Client: The target is tyrosyl-tRNA synthetase, mitochondrial, from Liberibacter.

Its sequence: MGYKKGMEKELENTLDWQQIGQRFRDLRERYGYKRSDIIKKTDDQGGAVYKYEAGAQPASTNYALFLRNTFGASFDWLYDGVEAKIKSSDRIKKRLINPIEIGERIKKFRKEEGMTLKEFGEWVGLPVSTVSTYERGISAPEIKTALKIKRALGKPLDWIYFGDEPIIPKKNRLQAKQIKSNQIKSNQIKSNQSSPESKKKSRL

The starting minibinder: SMTPEQIHEELFEQAMDLIVSKLRNKGVHDAKLLPAEHMEYFEEFKKMTIEELEAEVAALKAEVAKLKIANGEDPDAQ

Predicted structure:
């Protein structure tokens, strides 16, 4: 076990920015776009697209948004390497990253689960002030943070960022909620945890 | 009924919603200034008692209503 600082670096190493960058590059090249075309479309600085694609810098959400809106690539595929099943009517919409709408979705989800800011922050692994910042639309989550939210909520990145409606297999959603809920309870986290998830359907 | 902690959290969230509304109605849109103001009020309101938060919420409601009037909005319409 390393230093606490080493733990933070281990979390960043779970995001393989070289693989992420390669997925961005593959799509750009597949559709015949030069890096200079991306710069014009995203207002990115010259050379930044090369660094994103090489994994020398985290690939920007502006570049991801261009790929999504132009070619239908999901943020889940680009950043997480797994495709989320999204309703066709949502996939074809051109989207923007709107921090106010993102915050409203997160807050609505938290309130529907019956959680305080503190309980939600502990569940997701974020400081309470950070949750407050996102819910009030002051800033949109960075990708690393959005992945924490995805893992906890069982919602795809495209839902978090754009409100795209997922078609998530029920088995995967239940498993994710069960693991997180059990982990939090066994680690002495106090909340209205007797039923933070909705009543479970009888299936056993 | 609600515990004191639950009451405090409800008032805290109301106060935070109102202060952000106030800042936006005053035209504070700067990507650096708004996060800094939010953090400052977050820490301040977290330290307040229930009574202090009740007073703050009431004061903020009045201020937001005044700002809506100044912006040409009907403060009573919703």

Consultant: Every structure and binding outcome here is predicted, not measured.

Client: Frankly, is Leu34Ile in the binder bad news for binding?

Consultant: Yes, predicted binding suffers. Leu34, on the binder's second helix, rests against the target's Ile138, while isoleucine makes no lasting contact. Both are hydrophobic, so shape probably matters. Leucine stays.

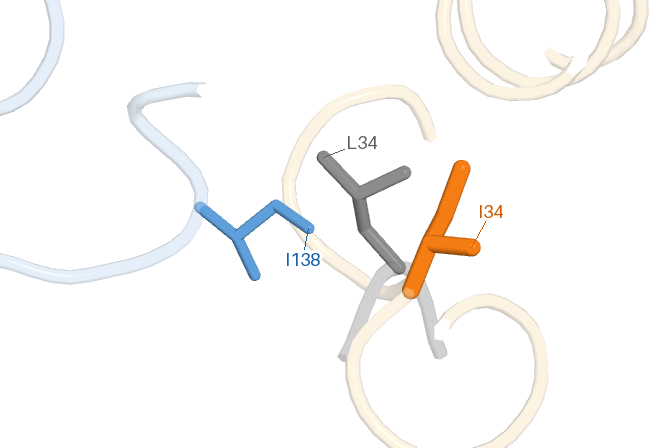
Leu34Ile beside target Ile138, with the old side chain gray, the new one orange and the target's residues blue. In every panel, a dashed line is a polar contact in that particular model; the text follows the consensus of the predictions, so the two can differ.

Client: Would you expect Glu40Tyr with Phe42Met to help the binder engage?

Consultant: No, the pair should greatly hinder engagement, and no reliable complex emerges. Both sit on the second helix, where Glu40 has no steady partner but Phe42 covers the target's Val128, Ser129 and Ser132. Losing that broad ring is the likelier cause, though the effects can't be separated.

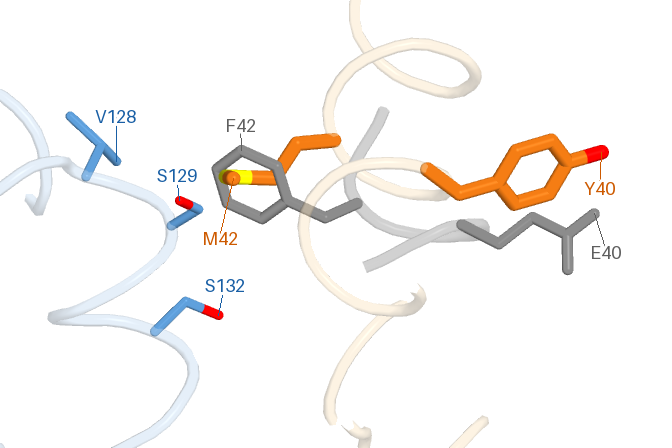
Glu40Tyr and Phe42Met overlaid on the parent pose, with target Val128, Ser129 and Ser132.

Client: How would you categorise Glu13His: affinity-enhancing, reducing or neutral?

Consultant: Strongly affinity-reducing, as modelled. Glu13, on the binder's first helix, forms salt bridges with the target's Arg110 and Lys111, touches its Leu117 and makes a backbone hydrogen bond with its Arg136. Histidine lacks the negative charge, which may explain why the mutant has no convincing placement.

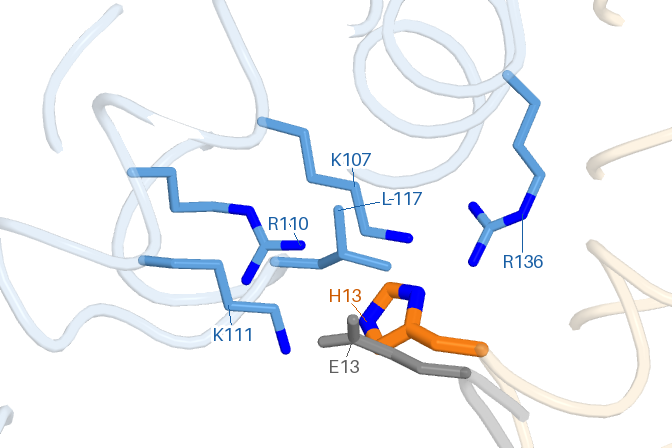
Glu13His overlaid on the parent pose, with target Lys107, Arg110, Lys111, Leu117 and Arg136.

Client: Is Arg24Lys tolerated without loss of affinity?

Consultant: No, predicted affinity is lost. The first helix's Arg24 lies against target Ile100 and hydrogen-bonds to the backbone of target Arg136 and Gly137. Lysine keeps none of this, and the binder shifts: its Glu9 gains a salt bridge to target Arg110, and its Glu13 replaces Asp17 as partner to target Lys107. Positive charge alone seems insufficient without arginine's reach and forked hydrogen-bonding tip.

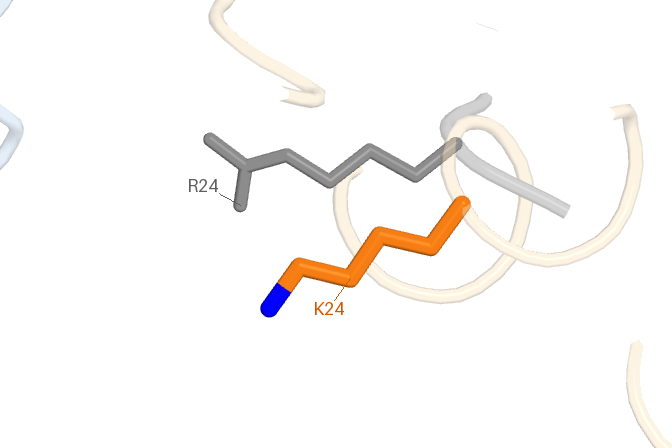
Arg24Lys, with the parent binder overlaid on the new pose.

Client: Which way does affinity move with Met16Phe and His38Phe?

Consultant: Sharply downward in the prediction, with no dependable binding arrangement. Met16, on the first helix, leans on target Arg136. His38, on the second, nestles against target Ser132, Thr133 and Ile138, hydrogen-bonding to the serine. Phenylalanine cannot make that bond and may be too bulky at 16; either could be responsible.

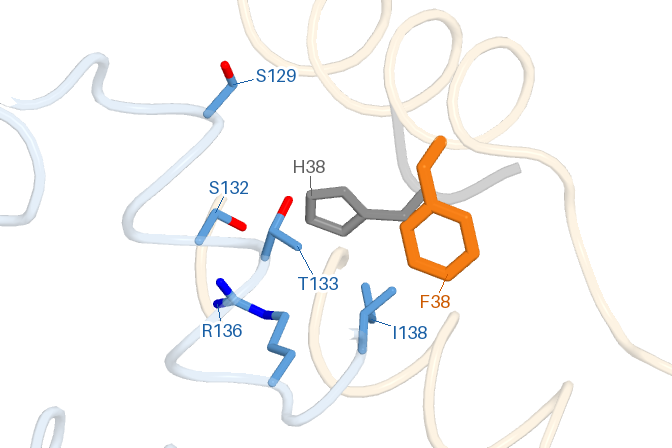
His38Phe overlaid on the parent pose, with target Ser129, Ser132, Thr133, Arg136 and Ile138.

Client: What's the effect of Met16Leu with Met39Leu?

Consultant: Positive, as predicted binding goes, so this mutant becomes the parent sequence. Leu16 keeps the contact with target Arg136, while Leu39 only grazes target Ser129, which methionine sat against. Binder Glu13 also ends up near the like-charged target Glu135. These contacts don't explain the gain, and neither substitution can take sole credit.

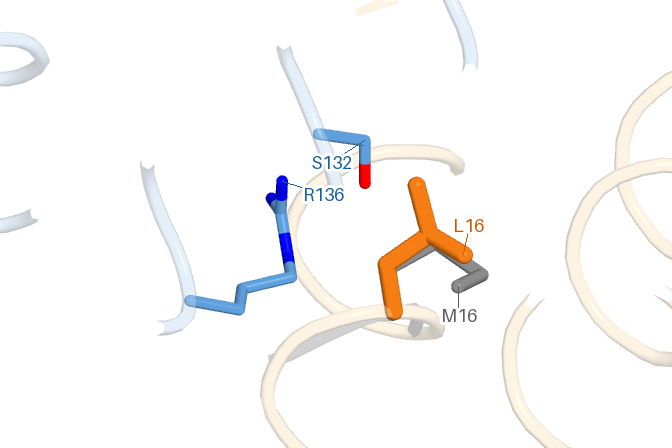
Met16Leu with target Ser132 and Arg136.

Client: Is Glu13Ser bad news for binding?

Consultant: Yes, computed binding suffers badly, and the binder's placement becomes uncertain. Serine is short and uncharged, so it presumably cannot replace the salt bridges to target Arg110 and Lys111.

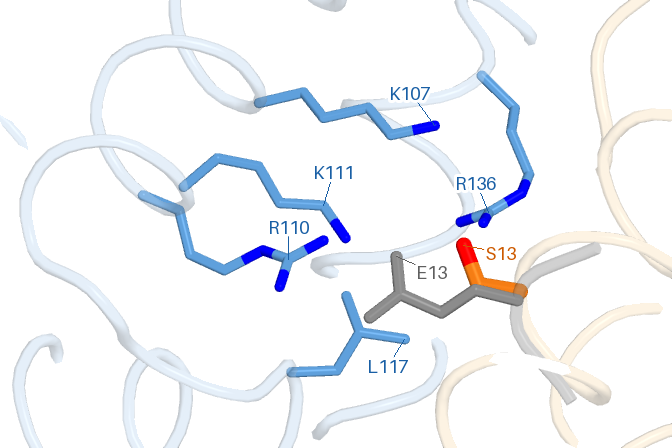
Glu13Ser overlaid on the parent pose, with target residues including Arg110 and Lys111.

Client: Would you expect Leu34Tyr to help engagement?

Consultant: No, it should hinder it severely. Tyrosine merely brushes target Ile138, where leucine sat snugly. Binder Leu33 now meets that isoleucine and binder Arg24 meets target Ile100, but binder His38 loses a hydrogen bond to target Thr133. Again, leucine's shape appears to fit best.

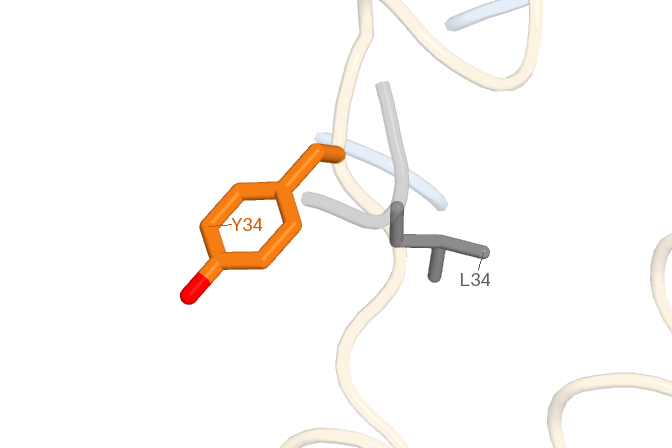
Leu34Tyr, with the parent binder overlaid on the new pose.

Client: Is Glu9Ile affinity-enhancing, reducing or neutral?

Consultant: Heavily affinity-reducing by prediction, leaving no trustworthy complex. In the parent sequence, the first helix's Glu9 touches target Thr116 and hydrogen-bonds to the backbone of target Leu117. Isoleucine's side chain cannot accept that bond, a plausible reason for the loss.

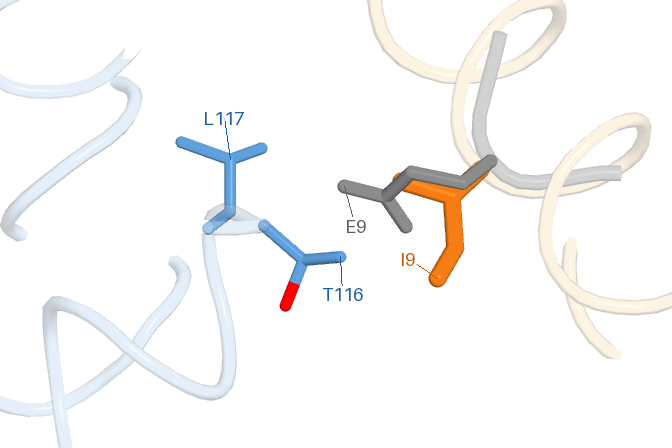
Glu9Ile overlaid on the parent pose, with target Thr116 and Leu117.

Client: Does the binder tolerate Glu13Leu?

Consultant: No, expected affinity falls steeply, and the mutant finds no clear seat. Leucine is near glutamate's size but offers target Arg110 and Lys111 no countercharge, suggesting that filling the space isn't enough.

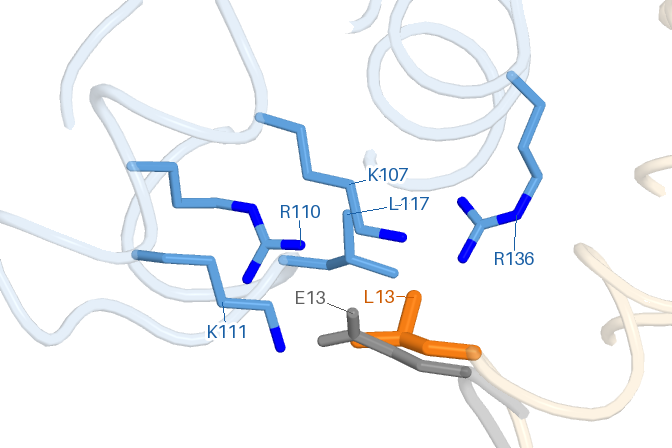
Glu13Leu overlaid on the parent pose, with target residues including Arg110, Lys111 and Leu117.

Client: Where does affinity go with Arg24Lys plus Tyr41Phe?

Consultant: Far downward, as computed, without a credible bound structure. Arg24's hydrogen bonds to the target backbone at Arg136 and Gly137 are again at stake, while the second helix's Tyr41 has no regular contact. Lysine alone hurt the earlier parent, so it probably contributes, though Tyr41Phe may too.

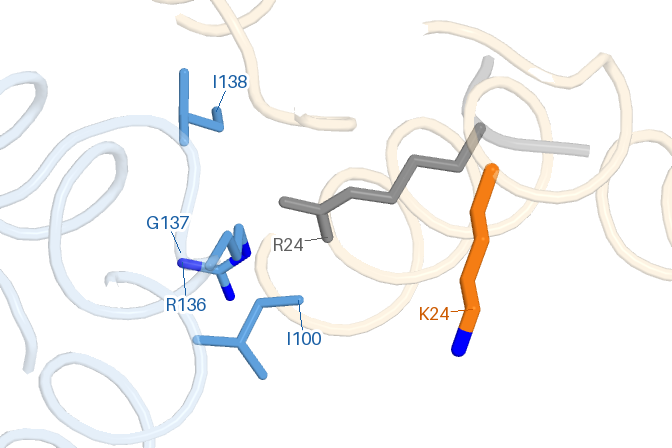
Arg24Lys overlaid on the parent pose, with target Ile100, Arg136, Gly137 and Ile138.

Client: What does Pro35Glu do for binding?

Consultant: Positive, the prediction says. On the second helix, Pro35 touches target Ile138, whereas glutamate lies against target Thr133 instead, with no salt bridge. The new contact may help, as may restoring the backbone NH that proline lacks. Glu35 joins Leu16 and Leu39 in the parent sequence.

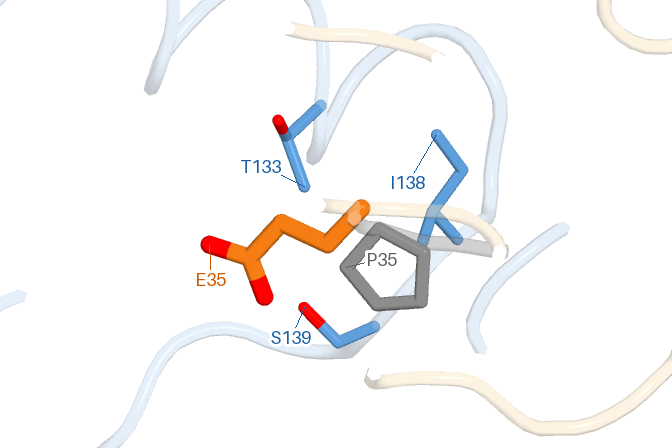
Pro35Glu with target Thr133, Ile138 and Ser139.

Client: Honestly, is Lys47Pro bad news?

Consultant: No, it's neutral news for modelled binding. Neither residue holds a target contact at this second-helix position. Proline often disrupts helices, but any disturbance here seems to spare the interface. The parent sequence keeps lysine.

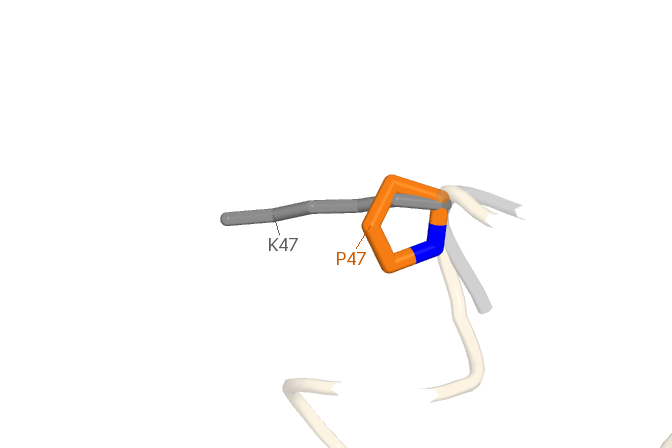
Lys47Pro on the binder.

Client: Should Thr49Asp help the binder engage?

Consultant: No, predicted engagement seems about the same. Position 49 lies in a binder loop, and neither side chain has a steady target partner, so the added charge probably has little to act on. It isn't carried forward.

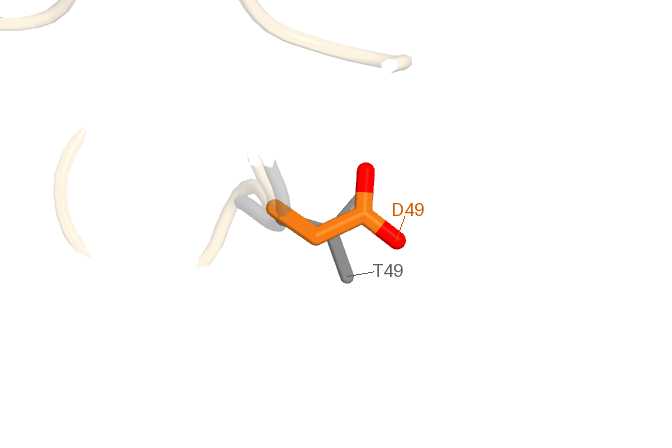
Thr49Asp on the binder.

Client: Which category fits Glu13Trp with Leu16His?

Consultant: Severely affinity-reducing in the prediction, with the docking unresolved. Tryptophan puts a bulky neutral ring where the parent's Glu13 forms salt bridges with target Arg110, Lys111 and Arg136. Histidine makes Leu16's spot against Arg136 more polar. The other Glu13 mutants suggest lost charge could suffice, but histidine's share is unknown.

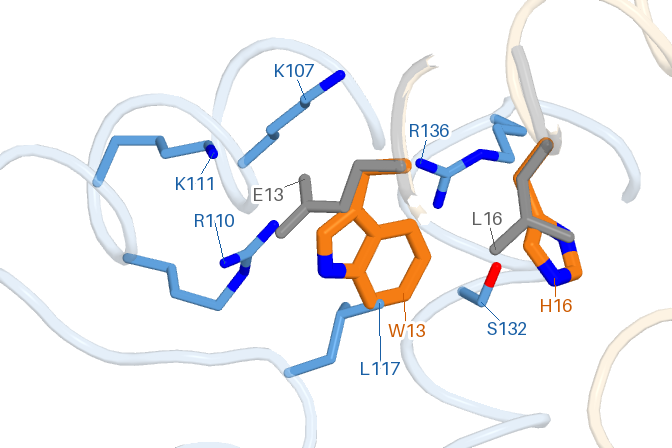
Glu13Trp and Leu16His overlaid on the parent pose, with target residues including Arg110, Lys111 and Arg136.

Client: Is Val20Asp with Glu35Val tolerated?

Consultant: No, much of the predicted affinity is lost, and no well-defined complex remains. The first helix's Val20 rests on target Arg136, and Glu35 on target Thr133. Aspartate might seem a natural partner for arginine, but it sacrifices nonpolar packing, while valine is a poorer helix former than glutamate. Either could matter.

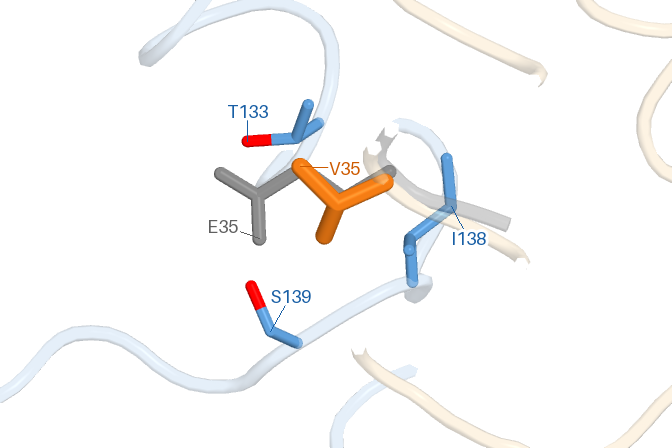
Glu35Val with target Thr133, Ile138 and Ser139.

Client: Which direction does affinity take with Arg24Ile and Ala31Met?

Consultant: Steeply downward, as modelled, and the binder shifts. Ile24 loses the hydrogen bonds to the backbone of target Arg136 and Gly137. Met31, on the second helix, only skims target Ile138, as alanine does. Arginine's removal is the likelier cause, though this pair doesn't isolate it.

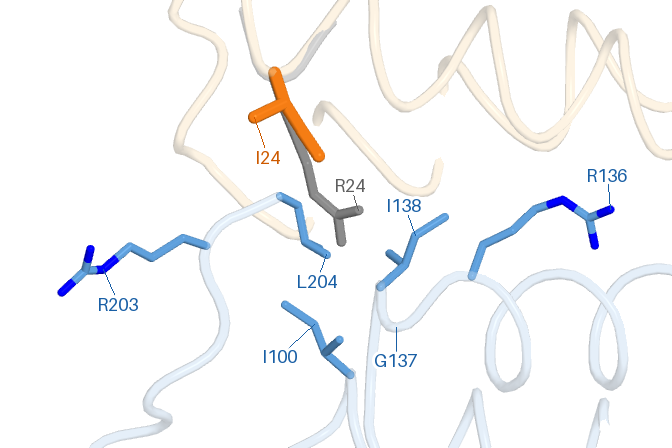
Arg24Ile with target residues including Ile100, Arg136, Gly137 and Ile138.

Client: Which design ranks best overall?

Consultant: The one carrying Met16Leu, Pro35Glu and Met39Leu. Its predicted binding is far better than the start's, and its interface is modelled with confidence.

Its sequence: SMTPEQIHEELFEQALDLIVSKLRNKGVHDAKLLEAEHLEYFEEFKKMTIEELEAEVAALKAEVAKLKIANGEDPDAQ

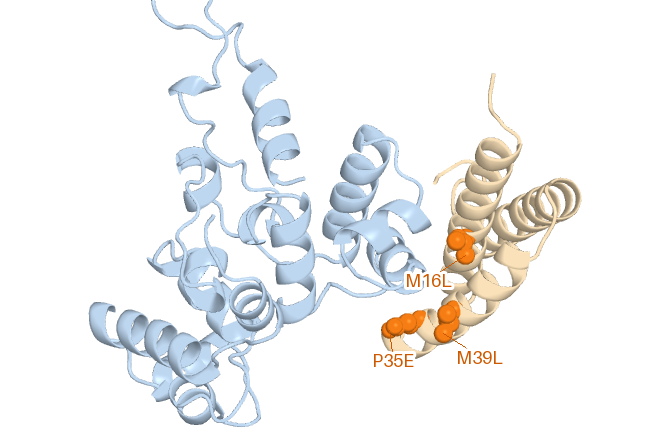
The whole final complex, target pale blue and binder pale orange, with side chains that differ from the start as orange spheres.

Client: So what does this target want from a binder?

Consultant: The predictions favor an acidic first helix facing the target's basic patch: Glu13 pairing with target Arg110, Lys111 and Arg136, Asp17 with target Lys107 and Arg136, and Glu9 bonding to the target's Leu117 backbone. Nonpolar Leu16 and Val20 lie against target Arg136, while Arg24 bonds to the target backbone there and at Gly137.

On the second helix, they favor Leu34 against target Ile138, glutamate over proline at 35, His38 hydrogen-bonding to target Ser132 and Thr133, and Phe42's ring over target Val128 and Ser129. Support for binder positions 16, 20, 38, 39 and 42 comes from paired substitutions, and for Asp17 from contacts alone.

They argue against removing the binder's acidic side chains at 9 or 13, and against assuming that a similar residue will do, such as lysine for Arg24 or isoleucine for Leu34.